Biochemist: The target is an HD-GYP domain-containing protein from Pseudothermotoga sp.

Target sequence: MVKHPVNDVLKSTCEVIRYHHERWDGKGYPDGLKGTEIPLSARIVKLADVFDALTSDRCYRNAYSPEGAIEIMKSDADAFDPEILELFLKRTFFMFLERRKQGESHKTKSVSD

Starting minibinder: SMSPREKFIKKLKELVREMDDLDFSKEERRKRIKEAEELIDEFEELRESEDDDDFSSSAYKYFTSLQVMLALLEKEEEEDE

Predicted complex (target, then binder):
């Protein structure tokens, strides 16, 4: 009996799971896709993943403020679909204004430029 | 049976996966806009009723994805009108 040389389960998963680490500039993984070669869903989730990671507490640092996270993402803007980043920045700024009066469960810290 | 949080995450994953379907009719796009709006409302309800740190940590990622998807779908709707 011949075993399949490739794990078919990984290839049958949602494209988000496979490709959300790809970068718009083509320097990501696993396939080094660039631009619109990356599935739209993966481009959206990548941006959300990075923002969540920056605004969440980590064992090695406290969460960044939403503004700090945005500045970090803009410093690596080539990683993101420009249209999606623009939509996010417009939405994130609006969401920040709506939410800054709330007590949130995680602390944020400013990122000086 | 699934918890309200598990149901929400399942619906969100299905909607995000459907964004890769390039055969959008105008009717399908409007359905997806409505689904995204409903999930945003559901997220707000779950956030107010949940005191679960794990949900809060995951929830902003999914909420951000919903907002971006809705903005993209609305932009396409505006361009077709």
């Amino acid at each position: 009996m011949v075993k399949h040389p490739v794990n078919d389960v990984l290839k049958s998963t949602c494209e988000v799971i496979r490709y959300h680490h790809e970068r718009w500039d083509g320097k990501g993984y696993p396939d080094g896709l660039k631009g619109t070669e990356i599935p739209l869903s993966a481009r959206i989730v990548k941006l959300a993943d990075v923002f969540d990671a920056l605004t969440s507490d980590r064992c090695y640092r406290n969460a960044y403020s939403p503004e700090g996270a945005i500045e970090i993402m803009k410093s690596d803007a080539d990683a993101f679909d420009p249209e999606i980043l623009e939509l996010f920045l417009k939405r994130t700024f609006f969401m920040f204004l709506e939410r800054r009066k709330q007590g949130e469960s995680h602390k944020t810290k400013s990122v000086s430029d | 049976s699934m918890s309200p949080r598990e149901k929400f995450i399942k619906k969100l994953k299905e909607l995000v996966r459907e964004m890769d379907d390039l055969d959008f009719s105008k009717e399908e796009r409007r359905k997806r806009i409505k689904e995204a709006e409903e999930l945003i409302d559901e997220f707000e309800e779950l956030r107010e009723s949940e005191d679960d740190d794990d949900f809060s940590s995951s929830a902003y990622k999914y909420f951000t994805s919903l907002q971006v998807m809705l903005a993209l779908l609305e932009k396409e709707e505006e361009e077709d009108e």

All structures and outcomes here come from computation, with no affinity measured.

Do M19Y and D20M make this binder stickier to the target?

Structural biologist: No, far less sticky, by prediction. Binder Met19 rests against target Leu40, while Asp20 hydrogen-bonds to target Ser41 and the backbone there. The mutant has no reliable pose. Losing those polar bonds may be responsible, though Tyr19 could contribute. The starting design remains our template.

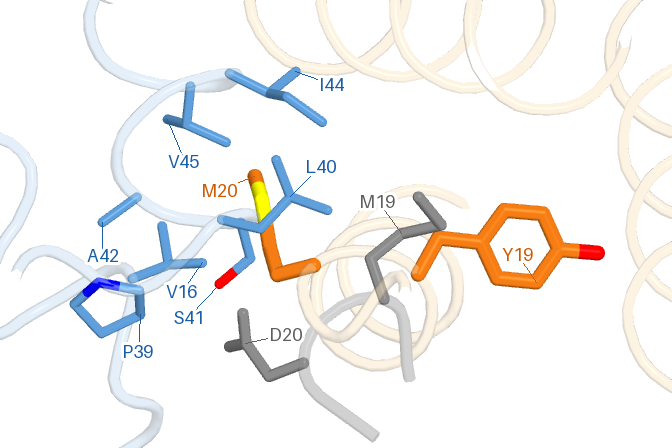
M19Y and D20M overlaid on the template's pose near target Leu40 and Ser41, with old side chains gray, new ones orange and target residues blue. In every panel, a dashed line is a polar contact in that particular model; the discussion ignores those that don't recur across predictions.

Biochemist: Can F43L with A71L be regarded as beneficial for engaging the target?

Structural biologist: No, the pair is predicted to be highly detrimental. Binder Phe43 makes no lasting target contact, but Ala71, in helix 3, fits against target Leu87 and Arg91. Leucine may crowd that spot, although no dependable pose is available to show it.

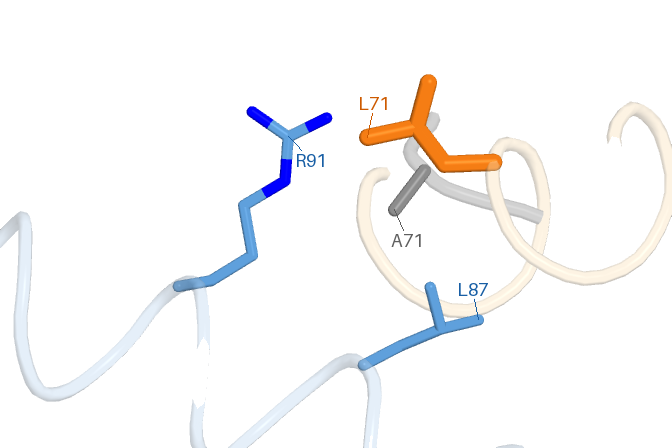
A71L overlaid on the template's pose beside target Leu87 and Arg91.

Biochemist: Gain, loss or no change from S57R and Y60L?

Structural biologist: A predicted loss. Binder residue 57 only grazes target Asp52 either way. At 60, tyrosine's hydrogen bond to target Arg99 gives way to leucine packing against Phe96, and the binder shifts. The new contact apparently fails to compensate.

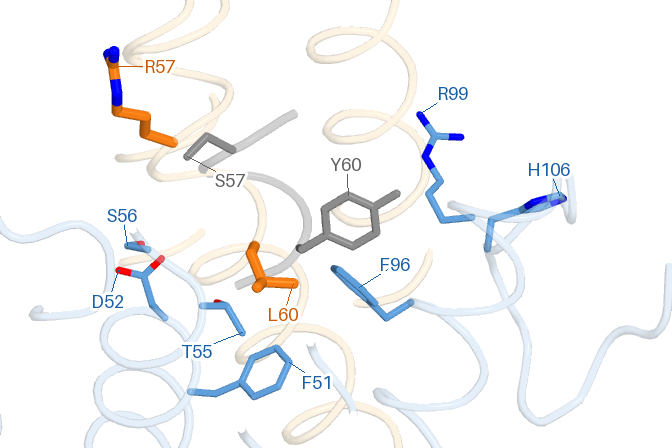
S57R and Y60L near target Asp52, Phe96 and Arg99.

Biochemist: Do D20H and V68W tend to improve or spoil binding?

Structural biologist: They tend to spoil predicted binding badly, leaving no trustworthy pose. Binder Val68 nestles against target Ile44 and Phe88, where tryptophan may be too large. Histidine may also disrupt Asp20's hydrogen bonds around target Ser41.

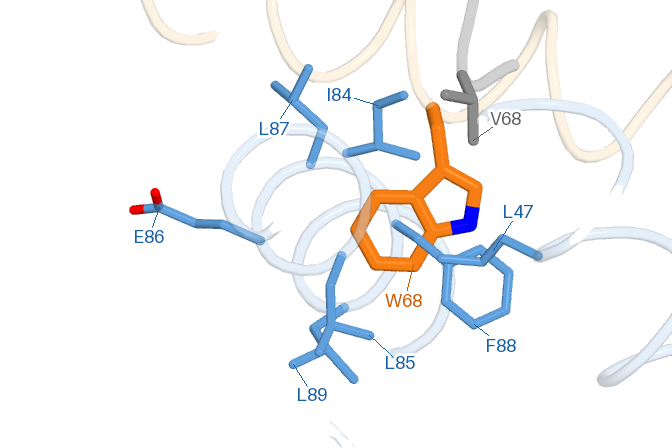
V68W overlaid on the template's pose near target Ile84, Leu87 and Phe88.

Biochemist: Do I9L and F63E make the binder stickier?

Structural biologist: Yes, it is predicted to be stickier, and this mutant becomes the template. Binder Phe63 hardly reaches target Arg99, whereas Glu63 forms a salt bridge with it and lies against Met95. In binder helix 1, Leu9 gains a contact with target Val9. Charge pairing and nonpolar packing could both help.

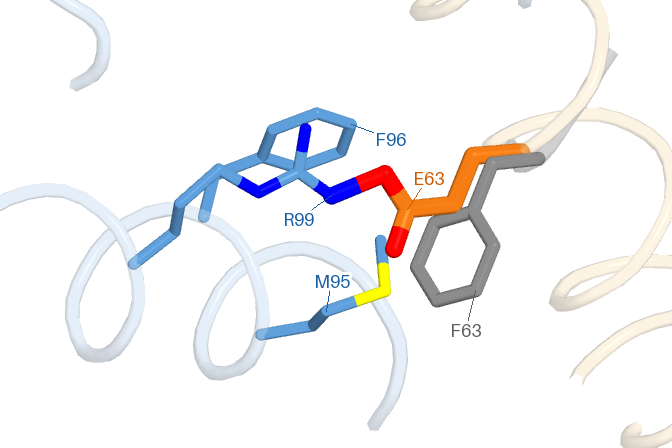
F63E beside target Met95, Phe96 and Arg99.

Biochemist: Are R47Y and K75R beneficial for engagement?

Structural biologist: No, they are computed to be inconsequential, so the template stays. Binder Tyr47 still touches target Arg99 while removing a like charge. Arg75 keeps lysine's salt bridge to target Glu83, adds another to Glu86 and reaches Leu87. These attractive contacts don't explain the flat result.

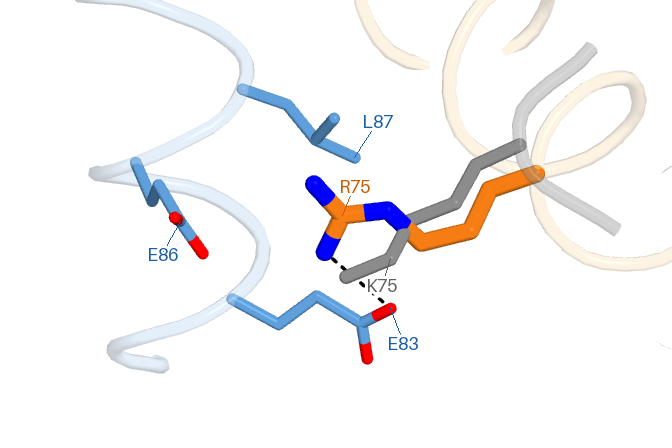
K75R beside target Glu83, Glu86 and Leu87.

Biochemist: Gain, loss or no change from K61Y, M69L and K75S?

Structural biologist: A large predicted loss, with no convincing placement. Binder Lys61 and Lys75 pair with target Asp49 and Glu83 respectively, and Met69 touches target Ile44. Removing positive charges that face acidic residues is a plausible cause, but the replacements cannot be separated.

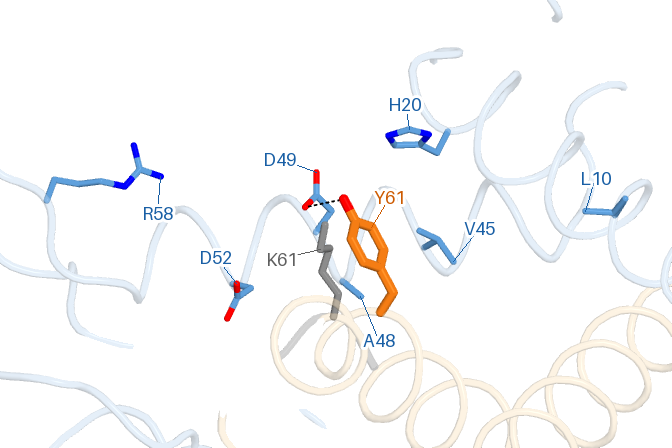
K61Y near target Asp49 and Asp52.

Biochemist: Do K13D and V16L tend to improve or spoil binding?

Structural biologist: They seem to do neither in the prediction, and are not kept. Binder Asp13 hydrogen-bonds to target Thr13, where lysine bonds to Ser12. Leu16 extends valine's contact with target Ser41 to Val45. Losses elsewhere, including binder Lys61's bridge to target Asp49, may offset this.

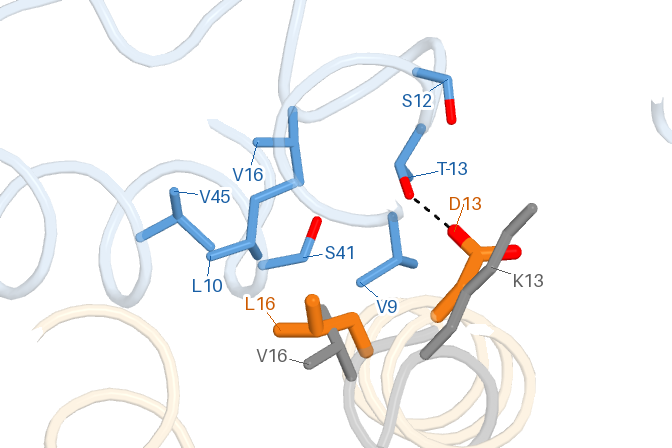
K13D and V16L near target Ser12, Thr13, Ser41 and Val45.

Biochemist: Does V16L make the binder stickier when paired with E48R?

Structural biologist: No, about equally sticky as modelled, so the template stands. Binder Leu16 adds packing against target Ile44 and Val45, but binder Met19 loses Ile44, perhaps an even trade. Residue 48, in helix 2, has no steady target partner before or after.

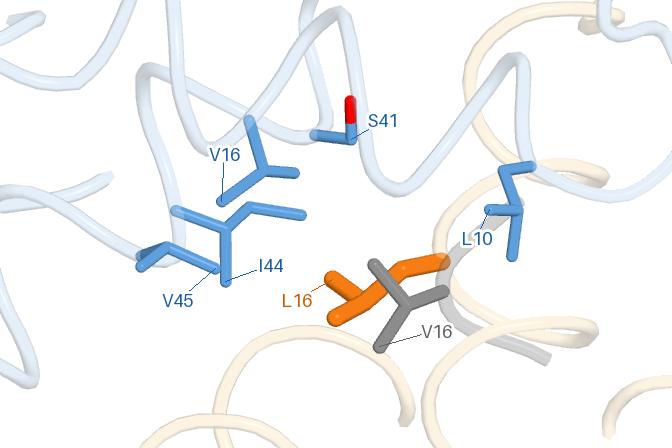
V16L beside target Ser41, Ile44 and Val45.

Biochemist: Can E63R and E74G be regarded as beneficial?

Structural biologist: No, they are expected to be strongly detrimental, and the pose becomes uncertain. Binder Glu63 and Glu74 form salt bridges with target Arg99 and Arg91 respectively. Both acids disappear, Arg63 may repel its neighbour on the target, and glycine may loosen helix 3.

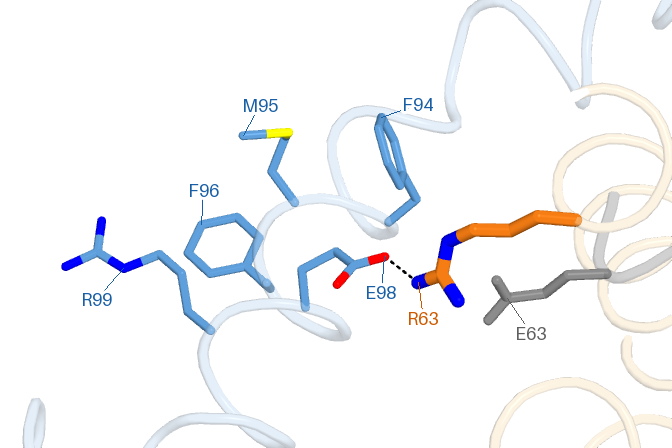
E63R near target Met95 and Arg99.

Biochemist: Gain, loss or no change from E44K and L72K?

Structural biologist: A predicted gain, and both enter the template. Binder Leu72 touches target Ile44, Glu83, Ile84 and Leu87. In a shifted pose, Lys72 lies along target Leu40 and Leu87 and forms a salt bridge with Glu83. Its nonpolar stem and charged tip seem suited to that mixed surface. Binder residue 44 makes no stable contact either way, but could contribute indirectly.

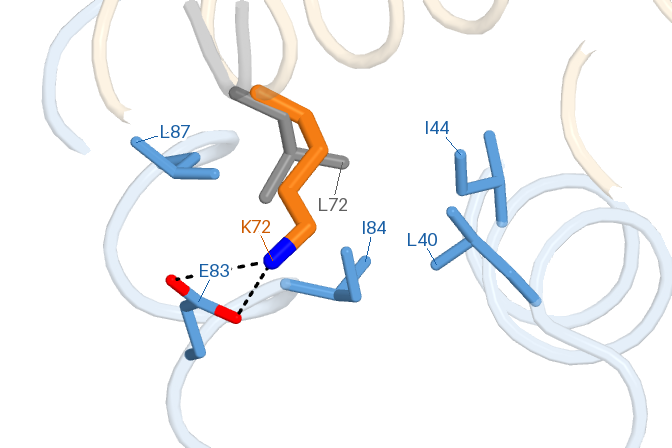
L72K among target Leu40, Glu83 and Leu87.

Biochemist: Do K13S, E63L and L70F tend to improve or spoil binding?

Structural biologist: They spoil it severely in the prediction. In the template, Lys13 contacts target Val9 and Ser12, Glu63 meets target Met95, and Leu70 just brushes target Arg91. Shortening residue 13 or neutralising 63 may matter, but without a credible pose the cause is unresolved.

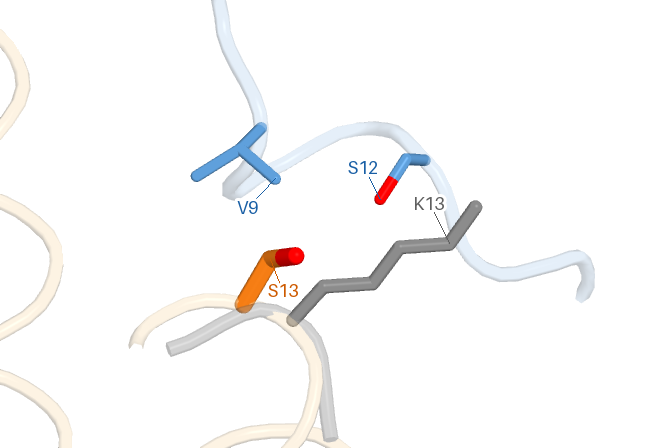
K13S overlaid on the template's pose beside target Val9 and Ser12.

Biochemist: Do M69H and L70T make the binder stickier?

Structural biologist: No, it is predicted to be much less sticky and cannot be placed reliably. Binder Met69 lies against target Ile44, a greasy partner that may suit histidine poorly. Leu70 scarcely meets target Arg91, though threonine there could weaken the binder's helix.

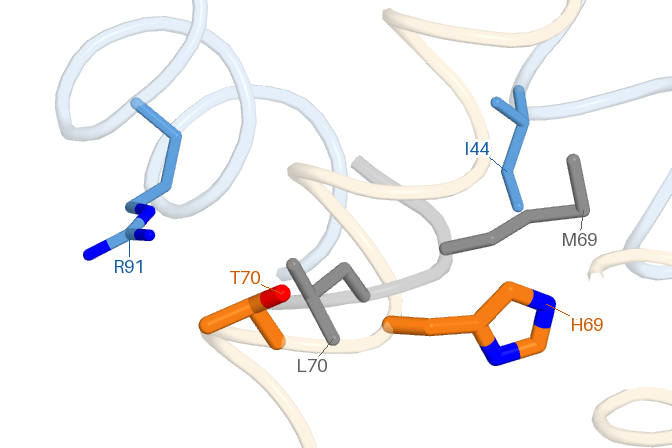
M69H and L70T near target Ile44 and Arg91.

Biochemist: Are K61S, E63F and A71G beneficial for engagement?

Structural biologist: No, very detrimental, as computed. Binder Lys61 bridges to target Asp8 and Asp52 in this template, whereas serine merely touches Ala48. Phe63 retains contact with target Met95 but carries no charge, and Gly71 largely gives up alanine's packing against target Leu87 and Arg91. Lost charge and packing probably add up.

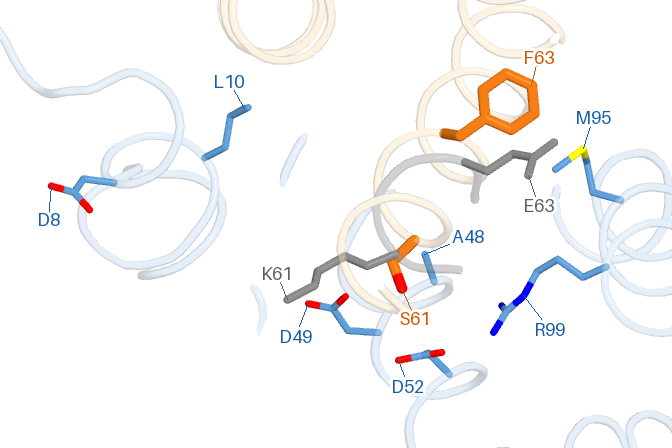
K61S and E63F near target Asp8, Ala48, Asp52 and Met95.

Biochemist: Gain, loss or no change from E63D and K72E?

Structural biologist: A modelled loss. Binder Asp63 stays against target Met95 and gains a salt bridge to Arg99. Glu72, however, loses lysine's packing and faces target Glu83 with a like charge, making that reversal the likelier cause.

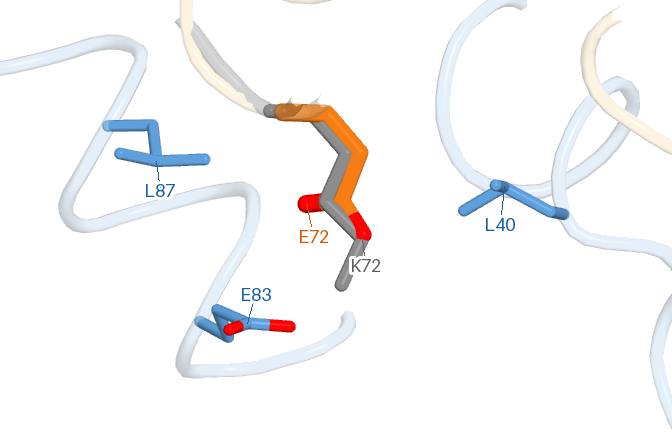
K72E beside target Leu40, Glu83 and Leu87.

Biochemist: Do A59S, Y62W and E63Q tend to improve or spoil binding?

Structural biologist: They tend to spoil predicted binding, and the binder moves. Its Tyr62 hydrogen-bonds to the backbone of target Asn7 and touches Val9 and Leu10; tryptophan, lacking the hydroxyl, meets target Val45 instead. Gln63 loses target Met95, while residue 59 has little contact to lose. The changes at 62 and 63 therefore look more suspect.

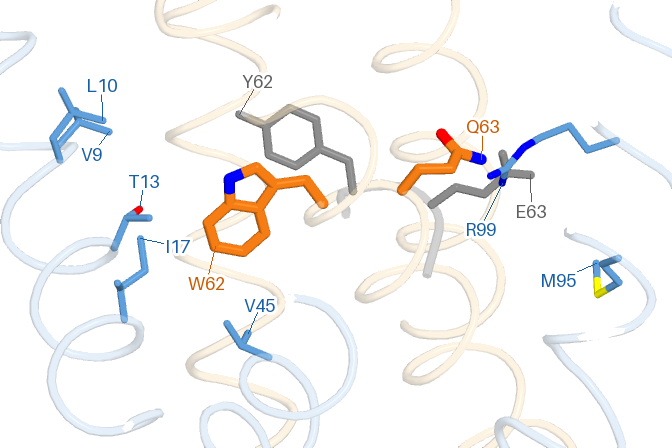
Y62W and E63Q near target Val9, Leu10, Val45 and Met95.

Biochemist: Do V16L, D20N and Y60T make the binder stickier?

Structural biologist: Yes, stickier by prediction, and this mutant becomes the template. Binder Asn20 preserves the hydrogen bonds around target Leu40 and Ser41, and bonds to Glu15, which aspartate faces with a like charge. In the adjusted pose, Leu16 settles against target Ser41 and Val45, where valine's contacts are marginal. Thr60 keeps target Phe51 and Phe96, trading Thr55 and Arg99 for Asp52. Relieved repulsion is an appealing explanation, but no mutant isolates it.

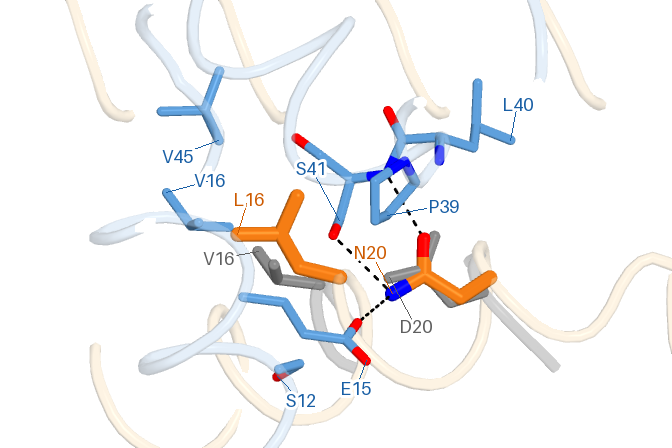
D20N and V16L near target Glu15, Leu40, Ser41 and Val45.

Biochemist: Can R47S and E50A be regarded as beneficial?

Structural biologist: No, they are predicted to be inconsequential, and neither is adopted. Binder Ser47 removes a positive charge near target Arg99, while loop residue 50 has no persistent target contact in either form. That repulsion seems to cost little.

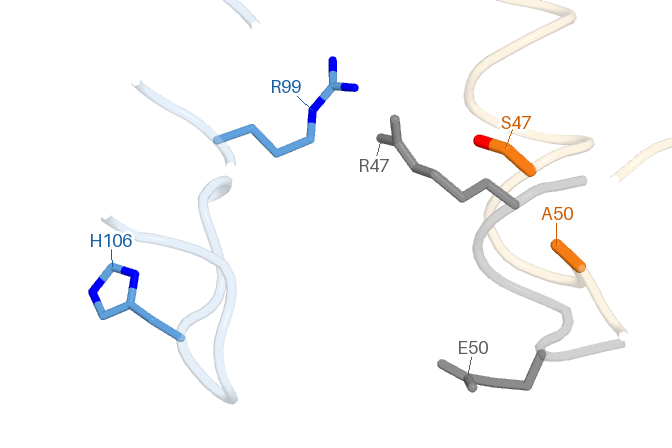
R47S and E50A with target Arg99 and His106.

Biochemist: Gain, loss or no change from R47I and K75P?

Structural biologist: A computed loss. Binder Ile47 also removes the charge near target Arg99, but Pro75 loses lysine's contact with target Leu87, and binder Thr60 parts from target Phe96. Proline lacks a backbone amide hydrogen, so it may distort helix 3.

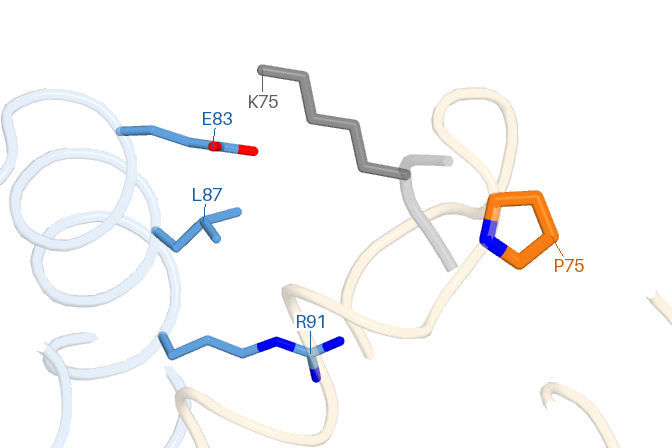
K75P near target Glu83, Leu87 and Arg91.

Biochemist: Which design comes out best overall?

Structural biologist: The template carrying I9L, V16L, D20N, E44K, Y60T, F63E and L72K. It is predicted to bind far better than the start, with a confidently modelled interface.

Final sequence: SMSPREKFLKKLKELLREMNDLDFSKEERRKRIKEAEELIDEFKELRESEDDDDFSSSATKYETSLQVMLAKLEKEEEEDE

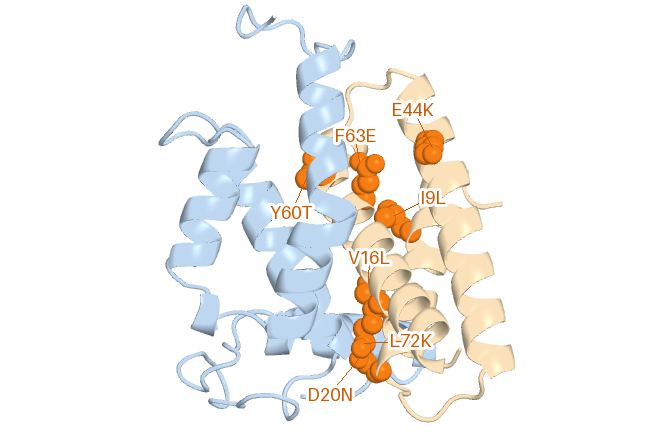
The final complex, with the target pale blue, the binder pale orange and side chains that differ from the start as orange spheres.

Biochemist: What does this target want from a binder?

Structural biologist: The predictions favor an interface carried by helix 3 and supported by helix 1, though individual preferences are inferred from grouped replacements. At its centre, binder Thr64, Val68, Met69 and Ala71 cover the nonpolar patch around target Ile44, Ala48, Leu87 and Phe88. Nearby, threonine serves at 60, against target Phe51 and Phe96.

Around that centre, they favor complementary charges: lysine at 61 for target Asp49 and Asp52, glutamate at 63 for target Arg99, and lysine at 72 for target Glu83. On helix 1, they favor nonpolar residues at 16 and 19, and a compact, neutral hydrogen-bonding side chain at 20 for target Glu15 and Ser41.

They argue against bulky replacements at binder positions 20 and 68, leucine or glycine at 71, histidine at 69, removing the charge at 61, reversing it at 63 or 72, and putting glycine or proline into helix 3.